# Residue replacements in a minibinder designed against SdhE

The target is the FAD assembly factor SdhE from Kangiella, possibly a single domain of it.

Target sequence: MTDEQLKKLHWASRRGMLELDVVLIPYLEEEACQFDDAKSAEYATFLEQDDPDLYAWIMGYETPKPEFEGFVIAIKEFINKKIK

Starting minibinder, 68 residues: MSERDREIMRPIGEIALLILRLGMPGKSAEEIRRRFVEALRRRAPEGFRSPRAMLRATHEAMREILLQ

Co-folded model of the target and the binder:
């Protein structure tokens, strides 16, 4: 992806919920920044979802929309990998 | 809260603690857990009426801890 696309994703990774910032910013910096153009566009759509939805999906309270399930699984695996 | 509700909320508490540890690398897991449990207890001293209320309190507790 271009530097401009990365800047837009980095901006979109900053949320109104701190617990989302703590997860989404390092996930972008370490993993999602490596996505090709198609996956970057899909990830941008994922980041357009509302904070309460993202929170509920990452916490495991609600099942994500099918098109975003892969991102939620990868983010949860990233959290586990970083700590455990 | 029912037994089913407790089953739903146990994994949520576990991932909440992992996220807090990710955001607070200089703090021990035991200290973070103590703060999280205490913050939840303050928000619902007699317990939560639903898993959704607990999810909201979890957000508020995590925010409080991460701001410190």
């Amino acid at each position: 992806m271009t530097d401009e696309q990365l800047k837009k994703l980095h901006w979109a990774s900053r949320r109104g919920m701190l617990e989302l910032d703590v997860v989404l910013i390092p996930y972008l910096e370490e993993e999602a920044c490596q996505f090709d153009d198609a996956k970057s566009a899909e990830y941008a759509t994922f980041l357009e979802q509302d904070d309460p939805d993202l929170y509920a999906w990452i916490m495991g309270y609600e099942t994500p929309k099918p098109e975003f399930e892969g991102f939620v699984i990868a983010i949860k695996e990233f959290i586990n990998k970083k700590i455990k | 809260m029912s037994e089913r509700d407790r089953e739903i909320m146990r994994p949520i508490g576990e991932i909440a603690l992992l996220i807090l540890r990710l955001g607070m690398p200089g703090k021990s897991a035991e200290e973070i857990r103590r703060r999280f449990v205490e913050a939840l207890r303050r928000r619902a001293p007699e317990g939560f009426r639903s898993p959704r209320a607990m999810l909201r309190a979890t957000h508020e507790a995590m925010r409080e801890i991460l701001l410190q």

All structures and effects on binding described here are computed predictions, not laboratory measurements.

## 1. Binder positions 18 and 51

Replacing L with F at position 18 and P with L at position 51 ranks far lower than the starting design, the initial incumbent. In helix 1, F18 keeps the leucine's packing against target I79 and I83 and adds N80. Position 51, in helix 3, only grazes target Y61 either way, while binder I12 loses target M59. The aromatic ring may fit poorly, but the two effects cannot be separated here.

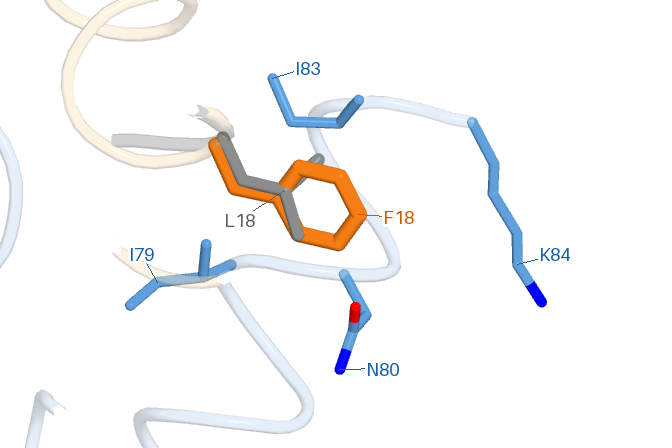
L to F at binder position 18, with the old side chain in gray, the new one in orange, and target I79, N80, I83 and K84 in blue. These views use one predicted model apiece and draw its polar contacts as dashes; the discussion ignores those that don't recur across predictions.

## 2. Binder position 66

With L to W at position 66, predicted binding is much weaker. Tryptophan meets the same target residues from helix 3: L18, E19 and V22. Helix 1 gains contacts around target I79 and N80, but binder I12 loses target M59, and binder L55 loses its backbone hydrogen bond to target Y55. The bulky indole may shift the binder's seating.

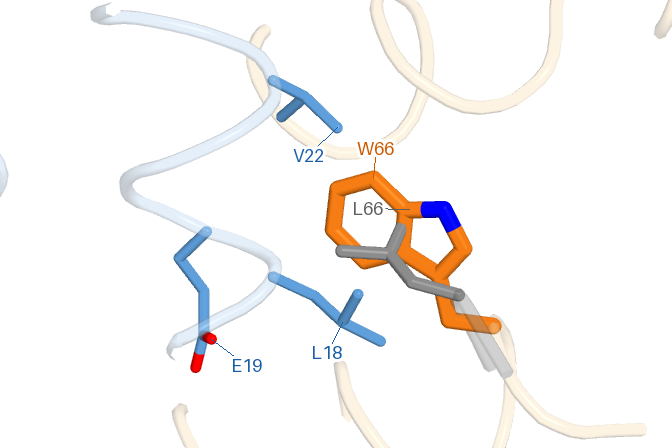
L to W at binder position 66, beside target L18, E19 and V22.

## 3. Binder positions 18 and 21

The design with L to T at position 18 and R to M at position 21 ranks worse. Both positions still touch target I83, and T18 retains I79, although binder I15 loses target K76. Small, polar threonine may cover these isoleucines less well than leucine, but the arginine's removal could also matter.

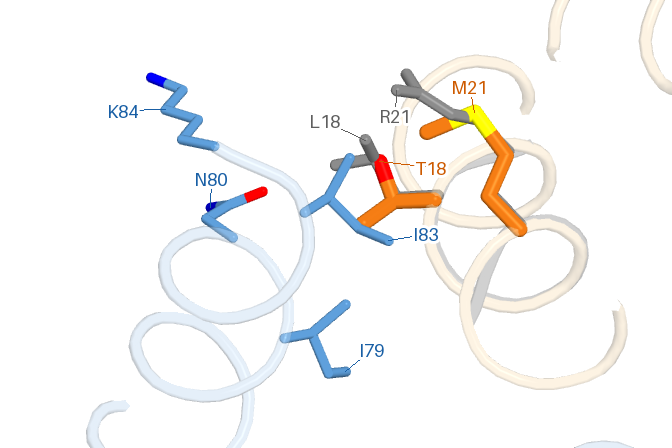
L to T at binder position 18 and R to M at position 21, near target I79, N80, I83 and K84.

## 4. Binder positions 12 and 23

Together, I to V at position 12 and G to M at position 23 come out far behind in the prediction. Isoleucine lies against target M59 and Y61, whereas the shorter valine reaches only Y61. M23 adds packing on target L18 and V22, which glycine scarcely approaches, yet binder L55 loses its backbone hydrogen bond. Lost hydrophobic reach, new crowding or both could be responsible.

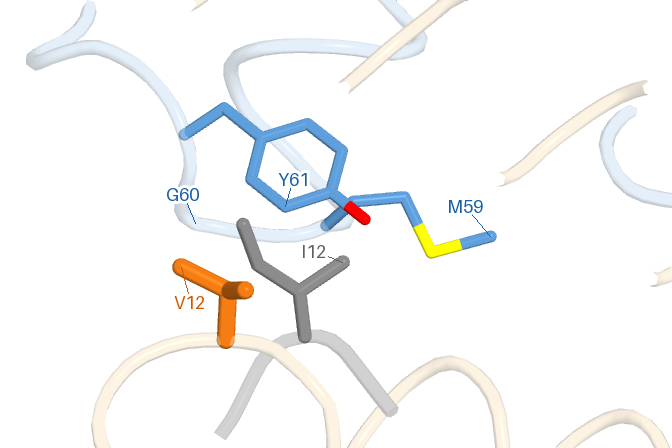
I to V at binder position 12, beside target M59, G60 and Y61.

## 5. Binder position 59

Predicted affinity is lower with H to Y at position 59. Tyrosine preserves the packing on target M17, E19 and Y55 and the backbone hydrogen bond to Y55, but not histidine's hydrogen bond to E19. A new backbone bond between binder R63 and that glutamate apparently does not compensate. The compact imidazole seems better placed to meet the carboxylate.

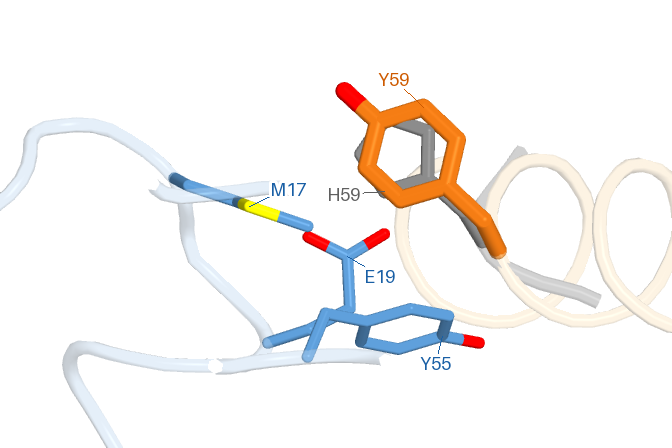
H to Y at binder position 59, among target M17, E19 and Y55.

## 6. Binder positions 58 and 67

Combining T to L at position 58 with L to W at position 67 ranks lower. Position 58 remains at the fringe of target Y55 and M59, and W67 rests on target L18 as leucine does. The added hydrophobic bulk finds no new partners, and the contacts do not explain the decline.

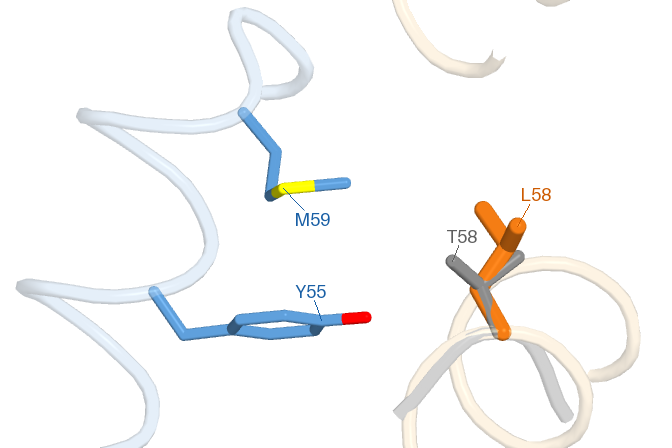
T to L at binder position 58, near target Y55 and M59.

## 7. Binder positions 19 and 63

With I to V at position 19 and R to M at position 63, predicted binding is weaker. V19 retains target E19, V23 and I79, and M63 settles against target M17 and L18, where arginine makes little contact. However, binder I12 trades its packing on target M59 and Y61 for a backbone hydrogen bond to Y61. That lost hydrophobic cover may outweigh the gains.

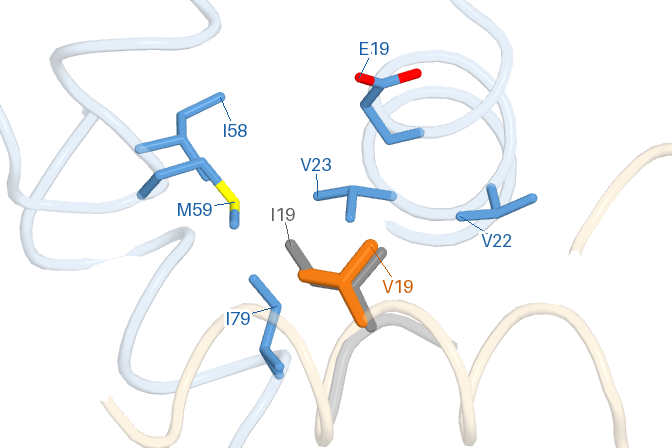
I to V at binder position 19, with target E19, V22, V23, I58, M59 and I79.

## 8. Binder position 18

On its own, L to F at position 18 ranks worse than the incumbent. The ring again adds target N80 to I79 and I83, while binder I15 loses target K76. This isolates a cost of phenylalanine and suggests that flexible leucine fits the target helix better.

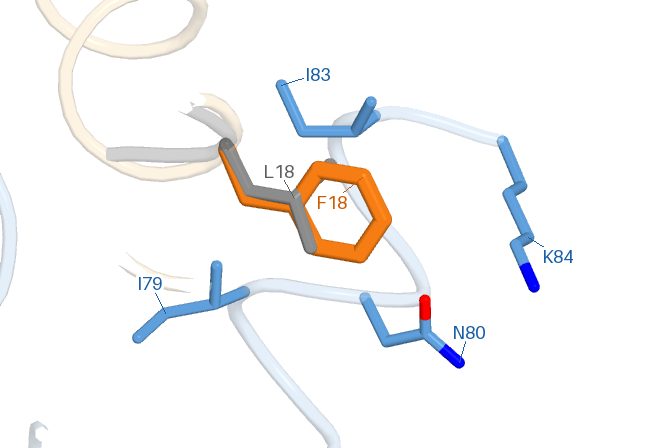
L to F at binder position 18, facing target I79, N80, I83 and K84.

## 9. Binder positions 16 and 63

The pairing of A to G at position 16 with R to L at position 63 ranks far worse. Position 16 still only brushes target M59, and L63 gains packing on target L18. As in trial 7, binder I12 stops packing on target M59 and Y61, and here binder L55 also loses its backbone hydrogen bond. Glycine may loosen helix 1, though both trials also remove R63.

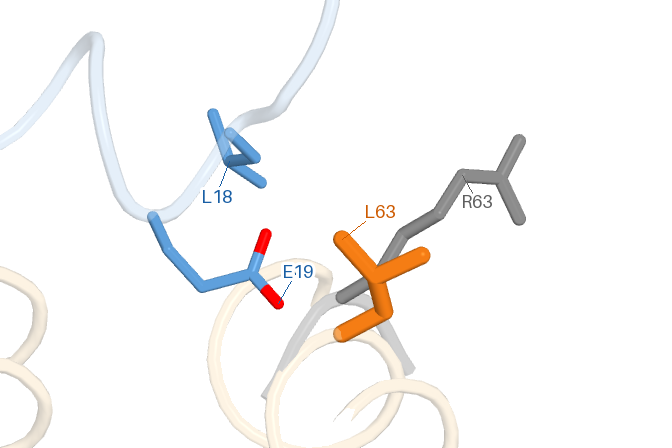
R to L at binder position 63, beside target L18 and E19.

## 10. Binder positions 15 and 55

Predicted affinity is essentially unchanged by I to M at position 15 with L to H at position 55, so the incumbent stays. The longer methionine adds target I79 to M59 and K76. H55 keeps target Y61 but gives up the packing and backbone hydrogen bond with Y55, and binder I12 loses its packing. Gains and losses may cancel.

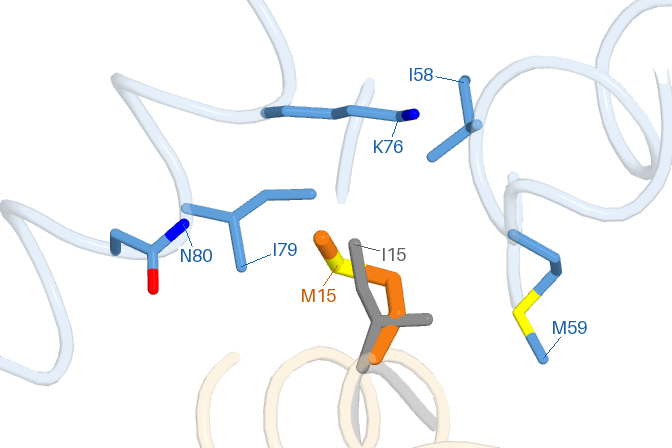
I to M at binder position 15, with target I58, M59, K76, I79 and N80.

## 11. Binder position 32

The single replacement of I to V at position 32 ranks higher and gives a new incumbent. Neither residue makes steady target contact from helix 2. Elsewhere, binder I15 gains target I79, binder P51 gains target Y61, and binder L55 gains target M59. The effect appears indirect, perhaps because a smaller side chain lets the binder's helices settle differently.

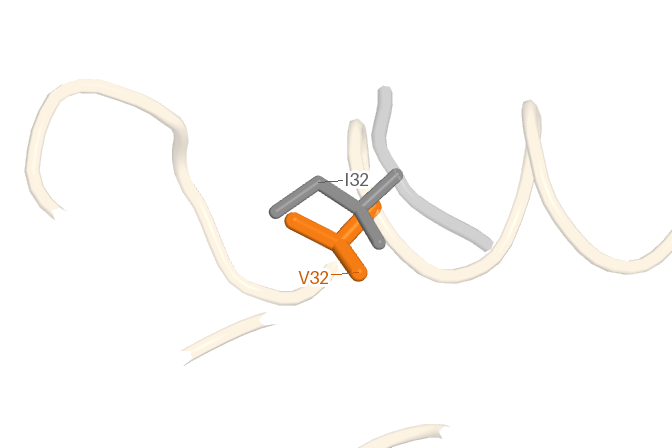
I to V at binder position 32, with no target residue close enough to be drawn.

## 12. Binder position 18

In the V32 incumbent, L to F at position 18 makes predicted binding much weaker. F18 touches target I79 and I83 just as leucine does, but the newly gained contacts of binder I15 and L55 disappear. The rigid ring seems to disturb packing well beyond its own site.

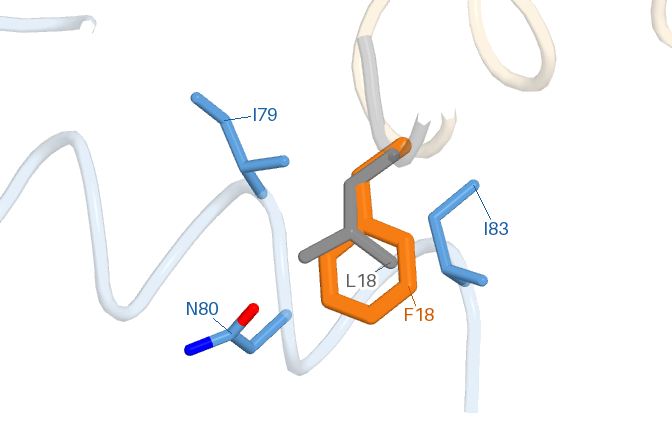
L to F at binder position 18, against target I79, N80 and I83.

## 13. Binder positions 15 and 16

Introducing I to V at position 15 and A to V at position 16 ranks far lower. V15 keeps target M59 but no longer reaches I79, while V16 presses on M59, which alanine only skims. Binder I12 and P51 lose target Y61, and binder L55 loses its backbone hydrogen bond. Shorter reach, crowding and valine's modest helix propensity could each contribute.

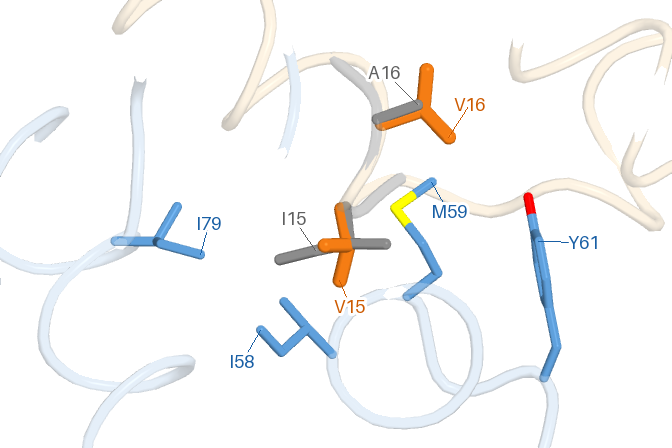
I to V at binder position 15 and A to V at position 16, near target I58, M59, Y61 and I79.

## 14. Binder positions 18 and 67

The design carrying L to F at both positions 18 and 67 comes out far behind in the prediction. In the incumbent, these leucines cover target I79 and I83, and target L18, respectively. The variant cannot be placed reliably on the target, so its contacts are uninformative. The result agrees with earlier F18 trials and leaves F67's share unknown.

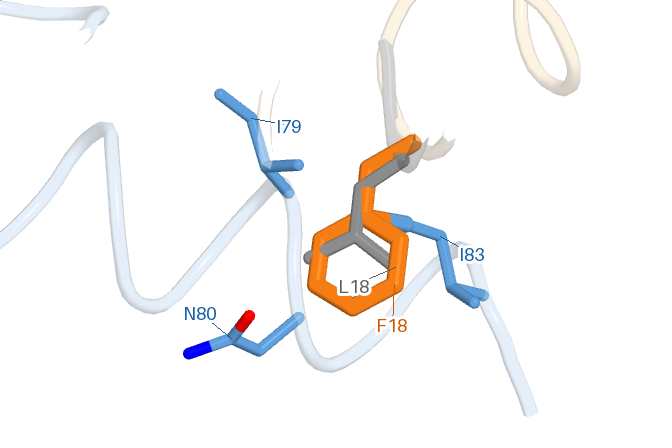
L to F at binder position 18, shown with target I79, N80 and I83.

## 15. Binder positions 11 and 15

With P to E at position 11 and I to M at position 15, predicted affinity is higher, and both replacements join V32 in the incumbent. Proline hardly contacts the target, whereas E11 lies against target G60 and forms a salt bridge with K76. M15 extends isoleucine's packing on target M59 and I79 to I58 and K76. Charge pairing, longer hydrophobic reach and removal of a helical proline are all plausible benefits, but none is isolated.

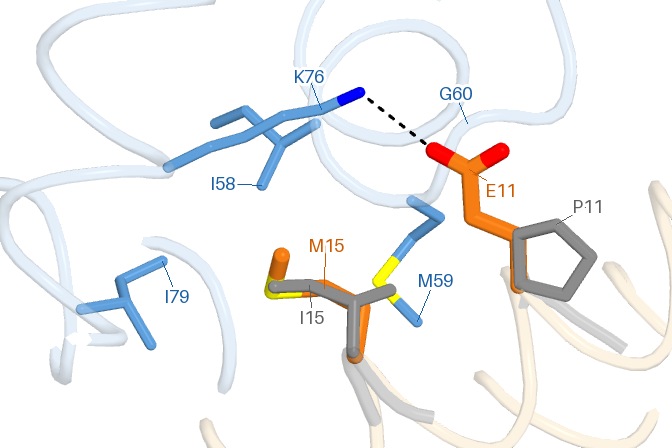
P to E at binder position 11 and I to M at position 15, with target I58, M59, G60, K76 and I79.

## 16. Binder positions 11 and 15

Changing E to K at position 11 and M to Q at position 15 ranks about level, and the incumbent is retained. K11 loses target G60 and the salt bridge to K76, while polar Q15 keeps only target M59. These losses do not account for the even result, which cautions against treating the salt bridge or methionine's reach as essential.

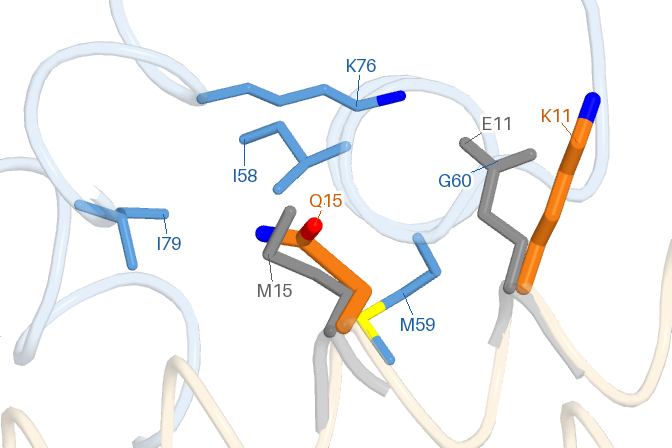
E to K at binder position 11 and M to Q at position 15, with target I58, M59, G60, K76 and I79.

## 17. Binder positions 8 and 59

Predicted binding is much weaker with I to W at position 8 and H to R at position 59. W8 rests on target Y61 as isoleucine does. R59 forms a salt bridge with target E19, replacing histidine's hydrogen bond, but lacks the backbone bond to target Y55. Binder E11 also loses target G60 and K76. Either larger side chain may displace the binder.

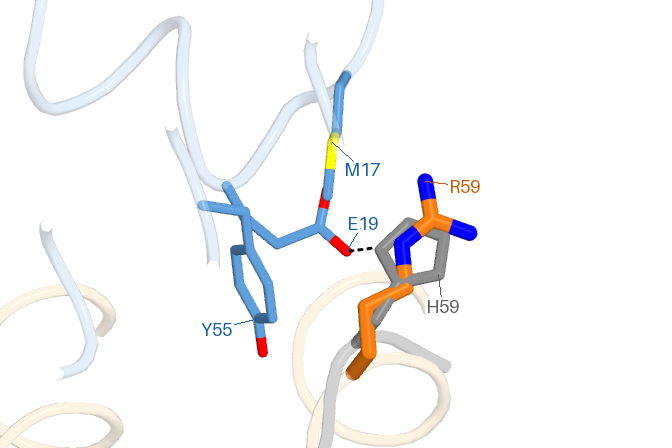
H to R at binder position 59, among target M17, E19 and Y55.

## What the predictions favor against SdhE

The best design is that of trial 15, carrying E11, M15 and V32. It ranks far higher than the start, and its interface is predicted with confidence.

Final sequence: MSERDREIMREIGEMALLILRLGMPGKSAEEVRRRFVEALRRRAPEGFRSPRAMLRATHEAMREILLQ

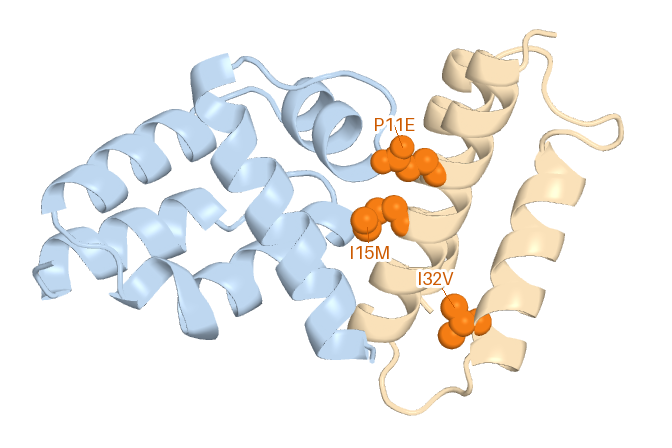
The final complex, with the target in pale blue, the binder in pale orange, and side chains that differ from the start as orange spheres.

The predictions favor mainly aliphatic side chains on binder helices 1 and 3. Binder I12 and L55 cover target M59 and Y61, with L55 also making a backbone hydrogen bond to target Y55. Binder L18, I19 and L22 span target V22, V23, I79, K82 and I83, while binder L66 and L67 cover target L18. Histidine is preferred at binder position 59, where it hydrogen bonds to target E19 and Y55. Binder E11 and M15 suit the area around target K76, although lysine and glutamine together do about as well. Away from the interface, valine is favored over isoleucine at position 32.

The clearest replacements to avoid, each tested alone, are F18, Y59 and W66 in the binder. Paired trials also argue, less directly, against shortening I12 or I19, replacing A16 or R63, and placing aromatics at position 67. Overall, the predictions favor preserving the fit of both helices over adding bulk to gain a local contact.